# Side-chain swaps in a minibinder for proteasome activator complex subunit 2

The target was proteasome activator complex subunit 2.

Target sequence: MAKPCGVRLSGEARKQVEVFRQNLFQEAEEFLYRFLPQKIIYLNQLLQEDSLNVADLTSLRAPLDIPIPDPPPKDDEMETDKQEKKEVHKCGFLPGNEKVLSLLALVKPEVWTLKEKCILVITWIQHLIPKIEDGNDFGVAIQEKVLERVNAVKTKVEAFQTTISKYFSERGDAVAKASKETHVMDYRALVHERDEAAYGELRAMVLDLRAFYAELYHIISSNLEKIVNPKGEEKPSMY

Starting binder sequence: QSLMEMVVEQLAQTVKQGDTQMAAIFAHMAIHLLEMDPNADPEDLETNKQALRAVEEGDLERAEQLAARAIELEEQQ

Here is the predicted structure of the unmutated complex.
Amino acid sequence: MAKPCGVRLSGEARKQVEVFRQNLFQEAEEFLYRFLPQKIIYLNQLLQEDSLNVADLTSLRAPLDIPIPDPPPKDDEMETDKQEKKEVHKCGFLPGNEKVLSLLALVKPEVWTLKEKCILVITWIQHLIPKIEDGNDFGVAIQEKVLERVNAVKTKVEAFQTTISKYFSERGDAVAKASKETHVMDYRALVHERDEAAYGELRAMVLDLRAFYAELYHIISSNLEKIVNPKGEEKPSMY
Amino acid sequence: QSLMEMVVEQLAQTVKQGDTQMAAIFAHMAIHLLEMDPNADPEDLETNKQALRAVEEGDLERAEQLAARAIELEEQQ
Repeated sequence: MAKPCGVRLSGEARKQVEVFRQNLFQEAEEFLYRFLPQKIIYLNQLLQEDSLNVADLTSLRAPLDIPIPDPPPKDDEMETDKQEKKEVHKCGFLPGNEKVLSLLALVKPEVWTLKEKCILVITWIQHLIPKIEDGNDFGVAIQEKVLERVNAVKTKVEAFQTTISKYFSERGDAVAKASKETHVMDYRALVHERDEAAYGELRAMVLDLRAFYAELYHIISSNLEKIVNPKGEEKPSMY
Repeated sequence: QSLMEMVVEQLAQTVKQGDTQMAAIFAHMAIHLLEMDPNADPEDLETNKQALRAVEEGDLERAEQLAARAIELEEQQ
């Protein structure tokens, strides 16, 4: 007995699709009603920590274990003709800035977490967009506007990941320069300036992460009816 | 400490700091959590709604009083 050609998805395939949809809804509800309040509260508490409220930025400096060279000899006109042949002191391993690294250990997971939550929200809304285009598209326009806003947040968070990577490369270059040109004190000062700037950038990231979570809460909660049911006839909220 | 207690404490703190944008967010969160709870005290819900209105109108003295009342109501739960 042959089954008809063109039969729809099997009962098992329909069950798998429905489980997937229910899991997406459950994760999105957990995001709005448990995760967002807890995360915003945590970030508020983090911003009150002493490590993010440094009054004297010079306290953030790490010692540079790079020897200061002796002054050049006074009477060596002929001995100075070899300007490229300076003895280069070989430093041991030069550690990073422990205070900045501790802040990175706190902030980097939070940057990663918000990116993952943006992907969750984007996936959730994309699944809810109707497959049938029948000209009743006001709710779909709202869904697409929310997606645009969430994607903008995701892009800003991805820029934070790039900024974090650049800290290591730029500090590494500055330390390498200071260890090669040991007589130039400005290269040592540059390492300290980068560490002080990194503190400011990391603190600003925490402020921005809190603002992004608050924005996501506002956008999604204000438009929740149209996100879930885009084909209803009632007027949507404006965010 | 429950999530609802934490949210109303943050509402009170942000009102005291004059951070009206965050205060409105926490007031919305409190209202939303209470609307999802079938056993919510109607006075608790009304108090948080009035706190949100006070924040939106810029009446921070009244918002602070209402947030303090919301904390009391949550401690009785």

All structures and effects on binding described here were computed, and none was tested by experiment.

1. Swapping Gln10 to Glu, in the binder's first helix, left predicted binding about the same. Gln10 had packed against the target's Ile41 and formed a hydrogen bond with its Asn44, and Glu did both as well. The two side chains are nearly the same shape, and the added negative charge brought no evident gain. The starting design remained the template, the best design so far and the basis for the next swap.

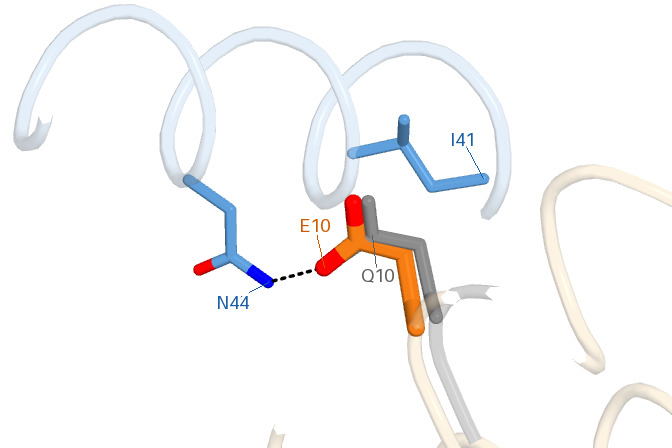
Gln10 to Glu beside Ile41 and Asn44, with the old side chain in gray, the new one in orange and the target's residues in blue. Only one of the repeated predictions is pictured each time, with dashes for its possible hydrogen bonds; only those that persist from model to model count as bonds in the text.

2. Carrying Met6 to Trp, the binder was predicted to bind far more weakly than the template. Met6, in the first helix, had only grazed the target's Ile41. The variant could not be placed on the target with confidence, so its contacts are unknown. A broad, rigid indole ring may have been hard to fit where a flexible chain had sat. The swap was dropped.

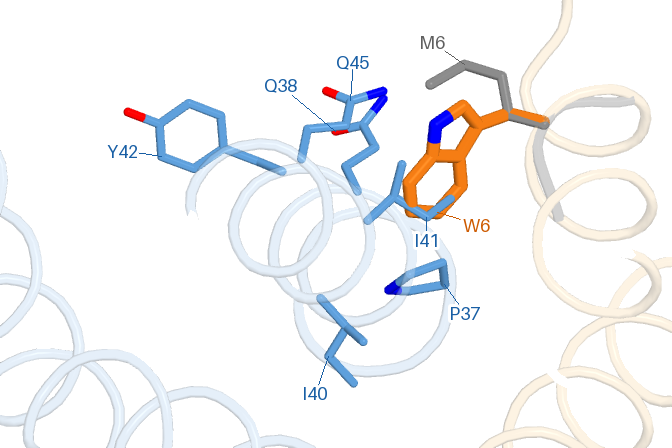
Met6 to Trp, with the variant laid onto the earlier design's pose near the target's Pro37, Gln38, Ile41 and Gln45.

3. The Val7 to Tyr variant bound much less strongly than the template in the prediction. Val7, also in the first helix, had made light contact with the target's Pro37 and Ile41. With Tyr there, no reliable bound arrangement emerged. Light contact need not mean spare room, and the ring may have been too large for the space. Val stayed.

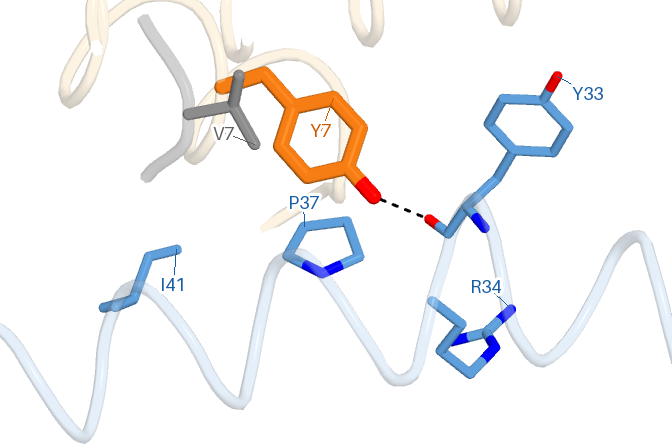
Val7 to Tyr near the target's Tyr33, Arg34, Pro37 and Ile41.

4. Changing Gln13 to Asn, further along the first helix, had little effect on modeled binding. Gln13 had just brushed the target's Gln48, and the shorter Asn made no lasting contact with the target. That faint touch apparently contributed little, and the template kept Gln.

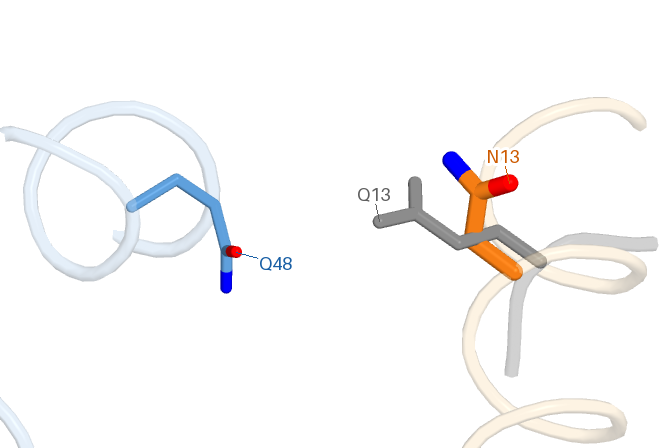
Gln13 to Asn near the target's Gln48.

5. With Met22 to Ile in its second helix, the binder was severely impaired in predicted binding. Met22 had packed against the target's Arg210, whose long side chain offers a nonpolar stretch below its charged tip. The Ile variant had no dependable position on the target. Ile is hydrophobic too, but it is shorter and branches near the backbone, so the site probably needed Met's particular shape. The swap was discarded.

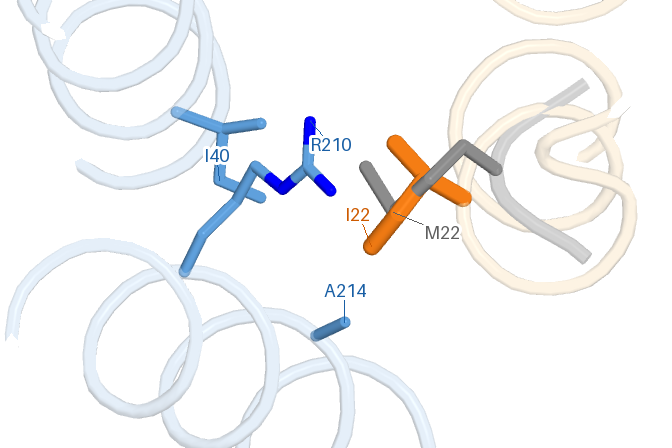
Met22 to Ile near the target's Ile40, Arg210 and Ala214.

6. The Met22 to Arg variant was also computed to bind far less strongly than the template. Instead of resting on the target's Arg210, the new Arg formed a salt bridge with its Asp208 and packed against Ala211, and the whole binder shifted. The binder's Met6 now met Asn44, its Gln10 hydrogen-bonded to Arg210, and its Ile25 lay against Glu215. Meanwhile, Gln10 lost the target's Ile41, and the binder's Phe26 lost both Ile40 and Ile41. The new contacts seem to have been a poor trade for that hydrophobic packing, so Met stayed.

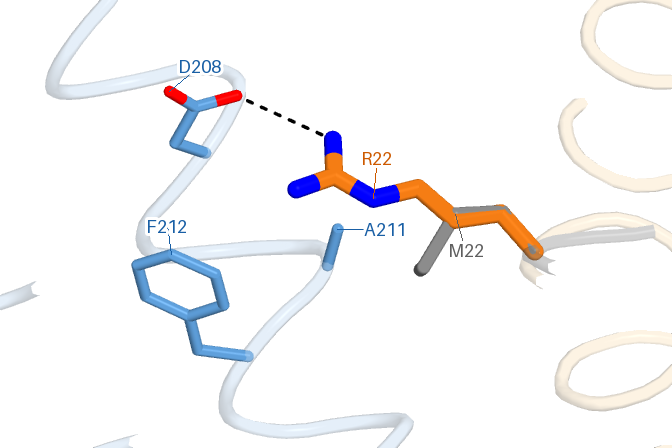
Met22 to Arg, with the old binder laid onto the new pose beside the target's Asp208, Ala211 and Phe212.

7. Swapping Gln10 to Gly left the binder's predicted affinity roughly where it was. With no side chain, position 10 lost its packing on the target's Ile41 and its hydrogen bond to Asn44, and held no steady contact. This suggests that Gln had been gaining little overall from those interactions. The template was unchanged.

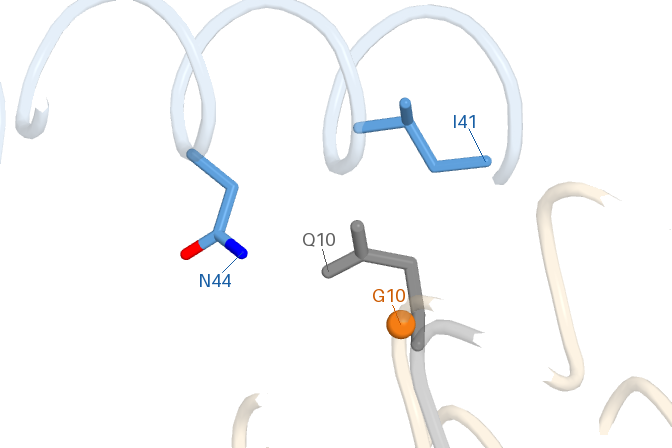
Gln10 to Gly beside the target's Ile41 and Asn44.

8. Carrying Leu3 to Phe, the binder fell far below the template in modeled binding. Leu3, near the start of the first helix, had packed against the ring of the target's Pro37. The Phe variant's placement was too uncertain to read contacts from. Phe kept the nonpolar character, so the loss may reflect a flat, larger side chain fitting less well than Leu. It was not carried forward.

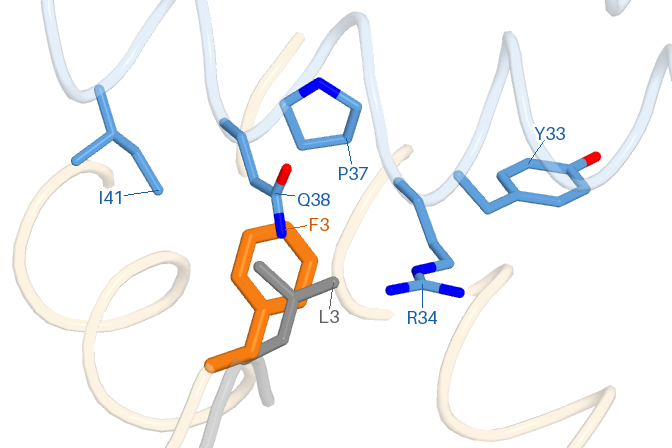
Leu3 to Phe near the target's Arg34, Pro37, Gln38 and Ile41.

9. The Leu33 to Val variant was expected to bind much more weakly than the template. In the binder's second helix, Leu33 had packed against the target's Tyr33, which Val scarcely reached. Val is one carbon shorter and less suited to helices, and the lost reach probably accounts for some of the drop. Leu was retained.

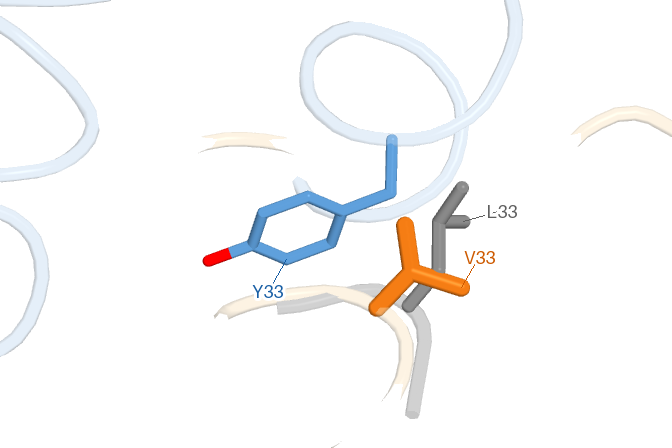
The binder's Leu33 to Val swap beside the target's Tyr33.

10. Replacing Met36 with Val, later in the second helix, made little difference to predicted binding. Both side chains packed against the target's Tyr33, so a short one apparently sufficed here. The binder's Leu3 also picked up a contact with the target's Gln38, without a clear benefit. The template kept Met.

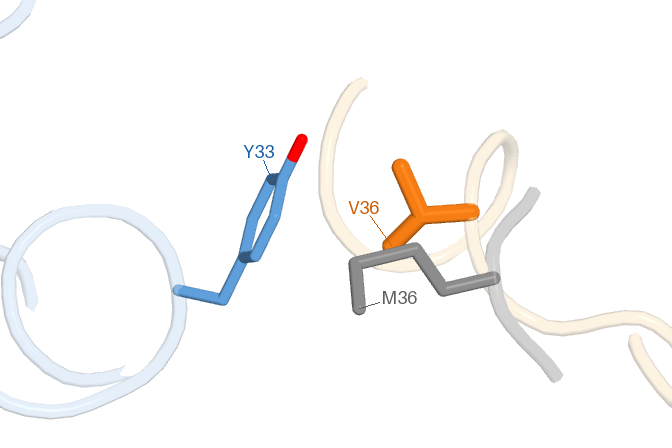
Met36 to Val beside the target's Tyr33.

11. With Leu3 to Asp, the binder was weaker than the template in computed binding. Asp gave up Leu's packing on the target's Pro37 and formed a salt bridge with its Arg34, while the binder's Val7 settled against Pro37. These contacts may have softened the loss, which was smaller than with Phe, but they did not appear to replace a well-fitted Leu. The swap was set aside.

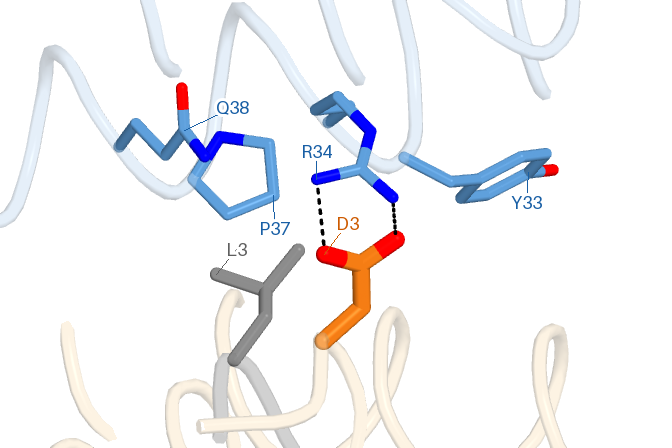
Leu3 to Asp near the target's Tyr33, Arg34, Pro37 and Gln38.

12. The Met22 to Gln variant was predicted to bind far less strongly than the template. Met's packing on the target's Arg210 gave way to a complex that could not be modeled with confidence. Gln has a similar length to Met but ends in a polar amide. Taken with Ile and Arg, this suggests that the position needed a side chain both long and nonpolar. Met stayed again.

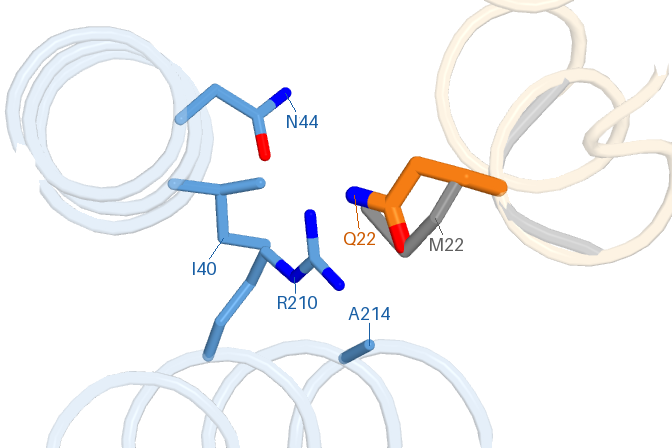
Met22 to Gln, with the variant laid onto the earlier design's pose near the target's Ile40, Asn44, Arg210 and Ala214.

13. Swapping Gln10 to Lys sharply weakened predicted binding. Lys still packed against the target's Ile41, but the hydrogen bond to Asn44 disappeared, and the binder's Phe26 lost its own contact with Ile41. The missing bond is unlikely to be the whole explanation, because Gly had lacked it too at no clear cost. More plausibly, the long, charged chain disturbed the neighboring packing. The swap was rejected.

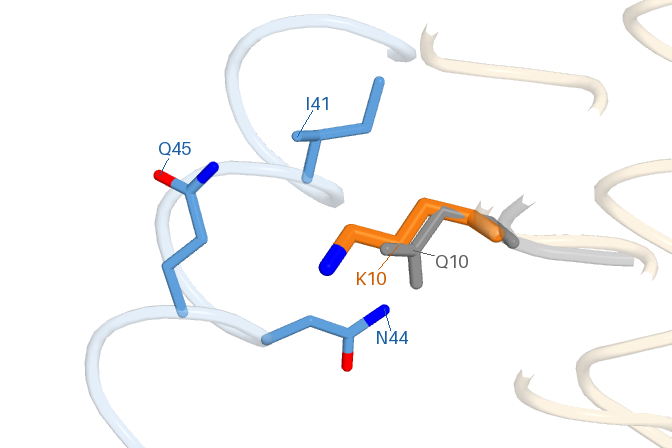
Gln10 to Lys near the target's Ile41, Asn44 and Gln45.

14. Carrying Gln10 to Trp, the binder was impaired in modeled binding relative to the template. The indole spread across the target's Ile41, Asn44 and Gln45, but did not keep the hydrogen bond to Asn44. Wider contact did not help, perhaps because a bulky ring covered polar amides without giving them partners. The template kept Gln.

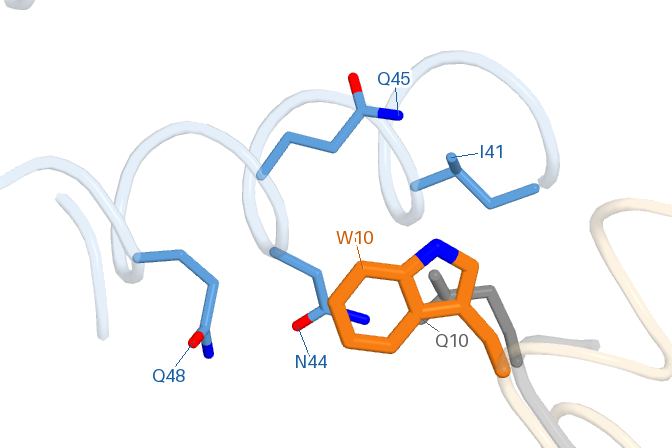
Gln10 to Trp near the target's Ile41, Asn44, Gln45 and Gln48.

15. The Leu3 to Ala variant bound far more weakly than the template in the prediction. Where Leu had rested on the target's Pro37, Ala offered only a methyl group, and no trustworthy bound model resulted. Larger, smaller and charged replacements had now all lost ground, pointing to a fairly specific fit for Leu, which was kept.

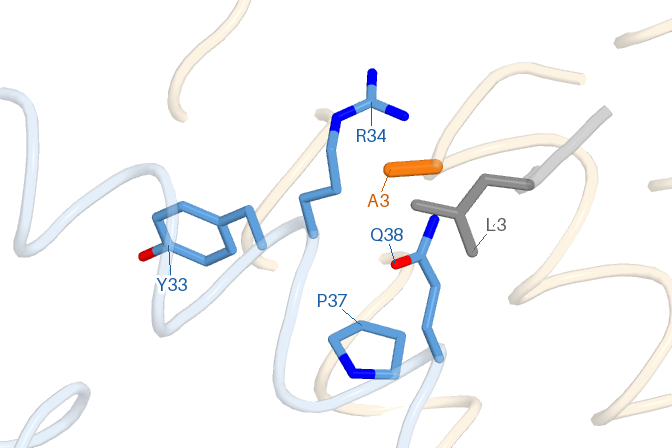
Leu3 to Ala near the target's Tyr33, Arg34, Pro37 and Gln38.

16. Swapping Gln10 to Asn greatly strengthened predicted binding. Like Gln, Asn packed against the target's Ile41 and hydrogen-bonded to its Asn44, so the contacts alone do not explain the gain. One possibility is that the shorter chain made the same interactions with less crowding and less flexibility to give up. That would fit Gly, which lacked the contacts, and the longer side chains, none of which helped. This variant became the template.

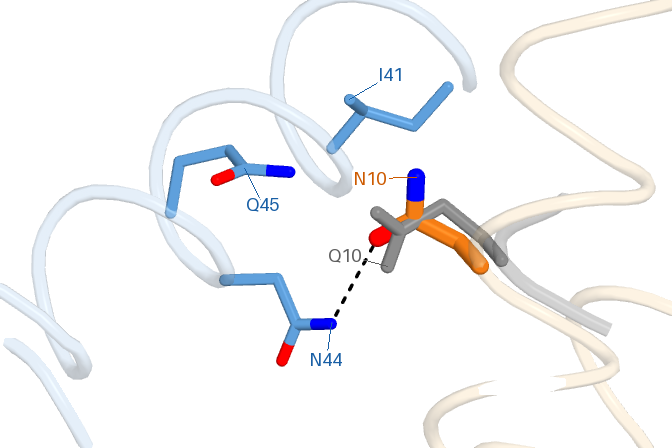
Gln10 to Asn near the target's Ile41, Asn44 and Gln45.

17. With Leu33 to Gln added, the binder improved on the new template in predicted binding. Leu had packed against the target's Tyr33, whereas Gln formed a hydrogen bond to that residue's backbone. Elsewhere, the binder's Ile25 lost its packing on the target's Tyr217. Unlike Val, Gln had the length to engage Tyr33, and its new bond plausibly outweighed the lost packing. The design with Asn10 and Gln33 became the template.

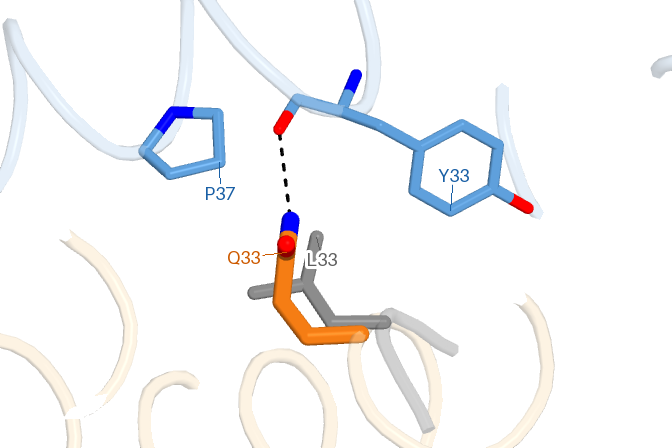
The binder's Leu33 to Gln swap beside the target's Tyr33 and Pro37.

18. The Met6 to Arg variant was computed to bind about as strongly as the template. In this template Met6 packed against the target's Ile41, and Arg did the same, presumably through the nonpolar stem of its side chain. Alongside the earlier Trp result, this suggests that a slim, flexible shape mattered more here than charge. With no clear gain, Met stayed.

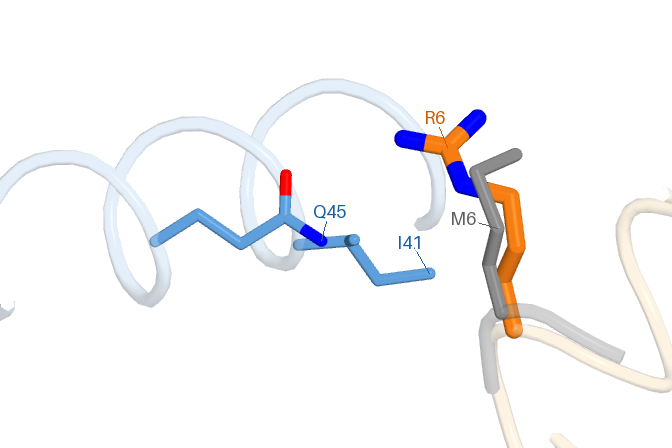
Met6 to Arg near the target's Ile41 and Gln45.

The best design carried Gln10 to Asn and Leu33 to Gln. It was predicted to bind far better than the starting design, and its interface was modeled with confidence.

Final binder sequence: QSLMEMVVENLAQTVKQGDTQMAAIFAHMAIHQLEMDPNADPEDLETNKQALRAVEEGDLERAEQLAARAIELEEQQ

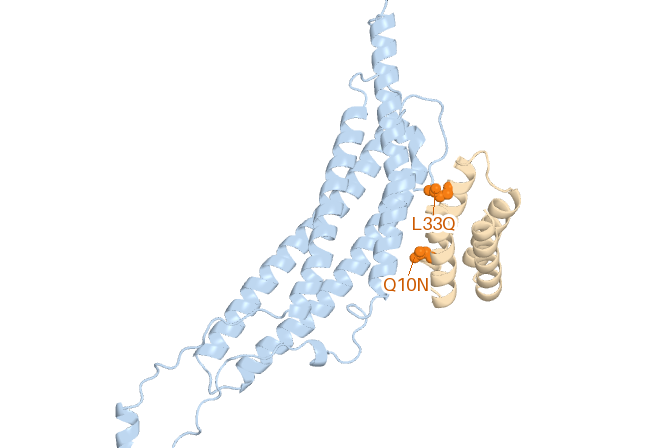
The whole final complex, with the target in pale blue, the binder in pale orange and the side chains that differ from the start as orange spheres.

For this target, the predictions favor a binder that lays well-fitted nonpolar side chains across a helical surface. The binder's Leu3 packed on the target's Arg34 and Pro37, and its Met22 on Arg210, and every replacement tried at either position lost ground. Between them, the binder's Phe26 covered the target's Ile40, Ile41 and Asn44, while Met29 met Pro37, Ile40 and Tyr217. The binder's Ile25 rested on Ala214, His32 engaged Tyr33 and Tyr217, Gln17 hydrogen-bonded to Gln48, and Asp19 formed a salt bridge with Arg210. These six binder positions were never swapped, so their importance is inferred from structure alone.

The predictions also favor a short amide at binder position 10, facing the target's Ile41 and Asn44, and a longer amide at position 33, able to reach the backbone of the target's Tyr33. Position 6 suits a flexible chain such as Met or Arg, while positions 13 and 36 tolerated the shorter side chains tried. The models argue against aromatic rings at positions 3, 6, 7 and 10, Lys at 10, shortened side chains at 3, 22 and 33, and giving up the nonpolar packing at 3 or 22 for a salt bridge.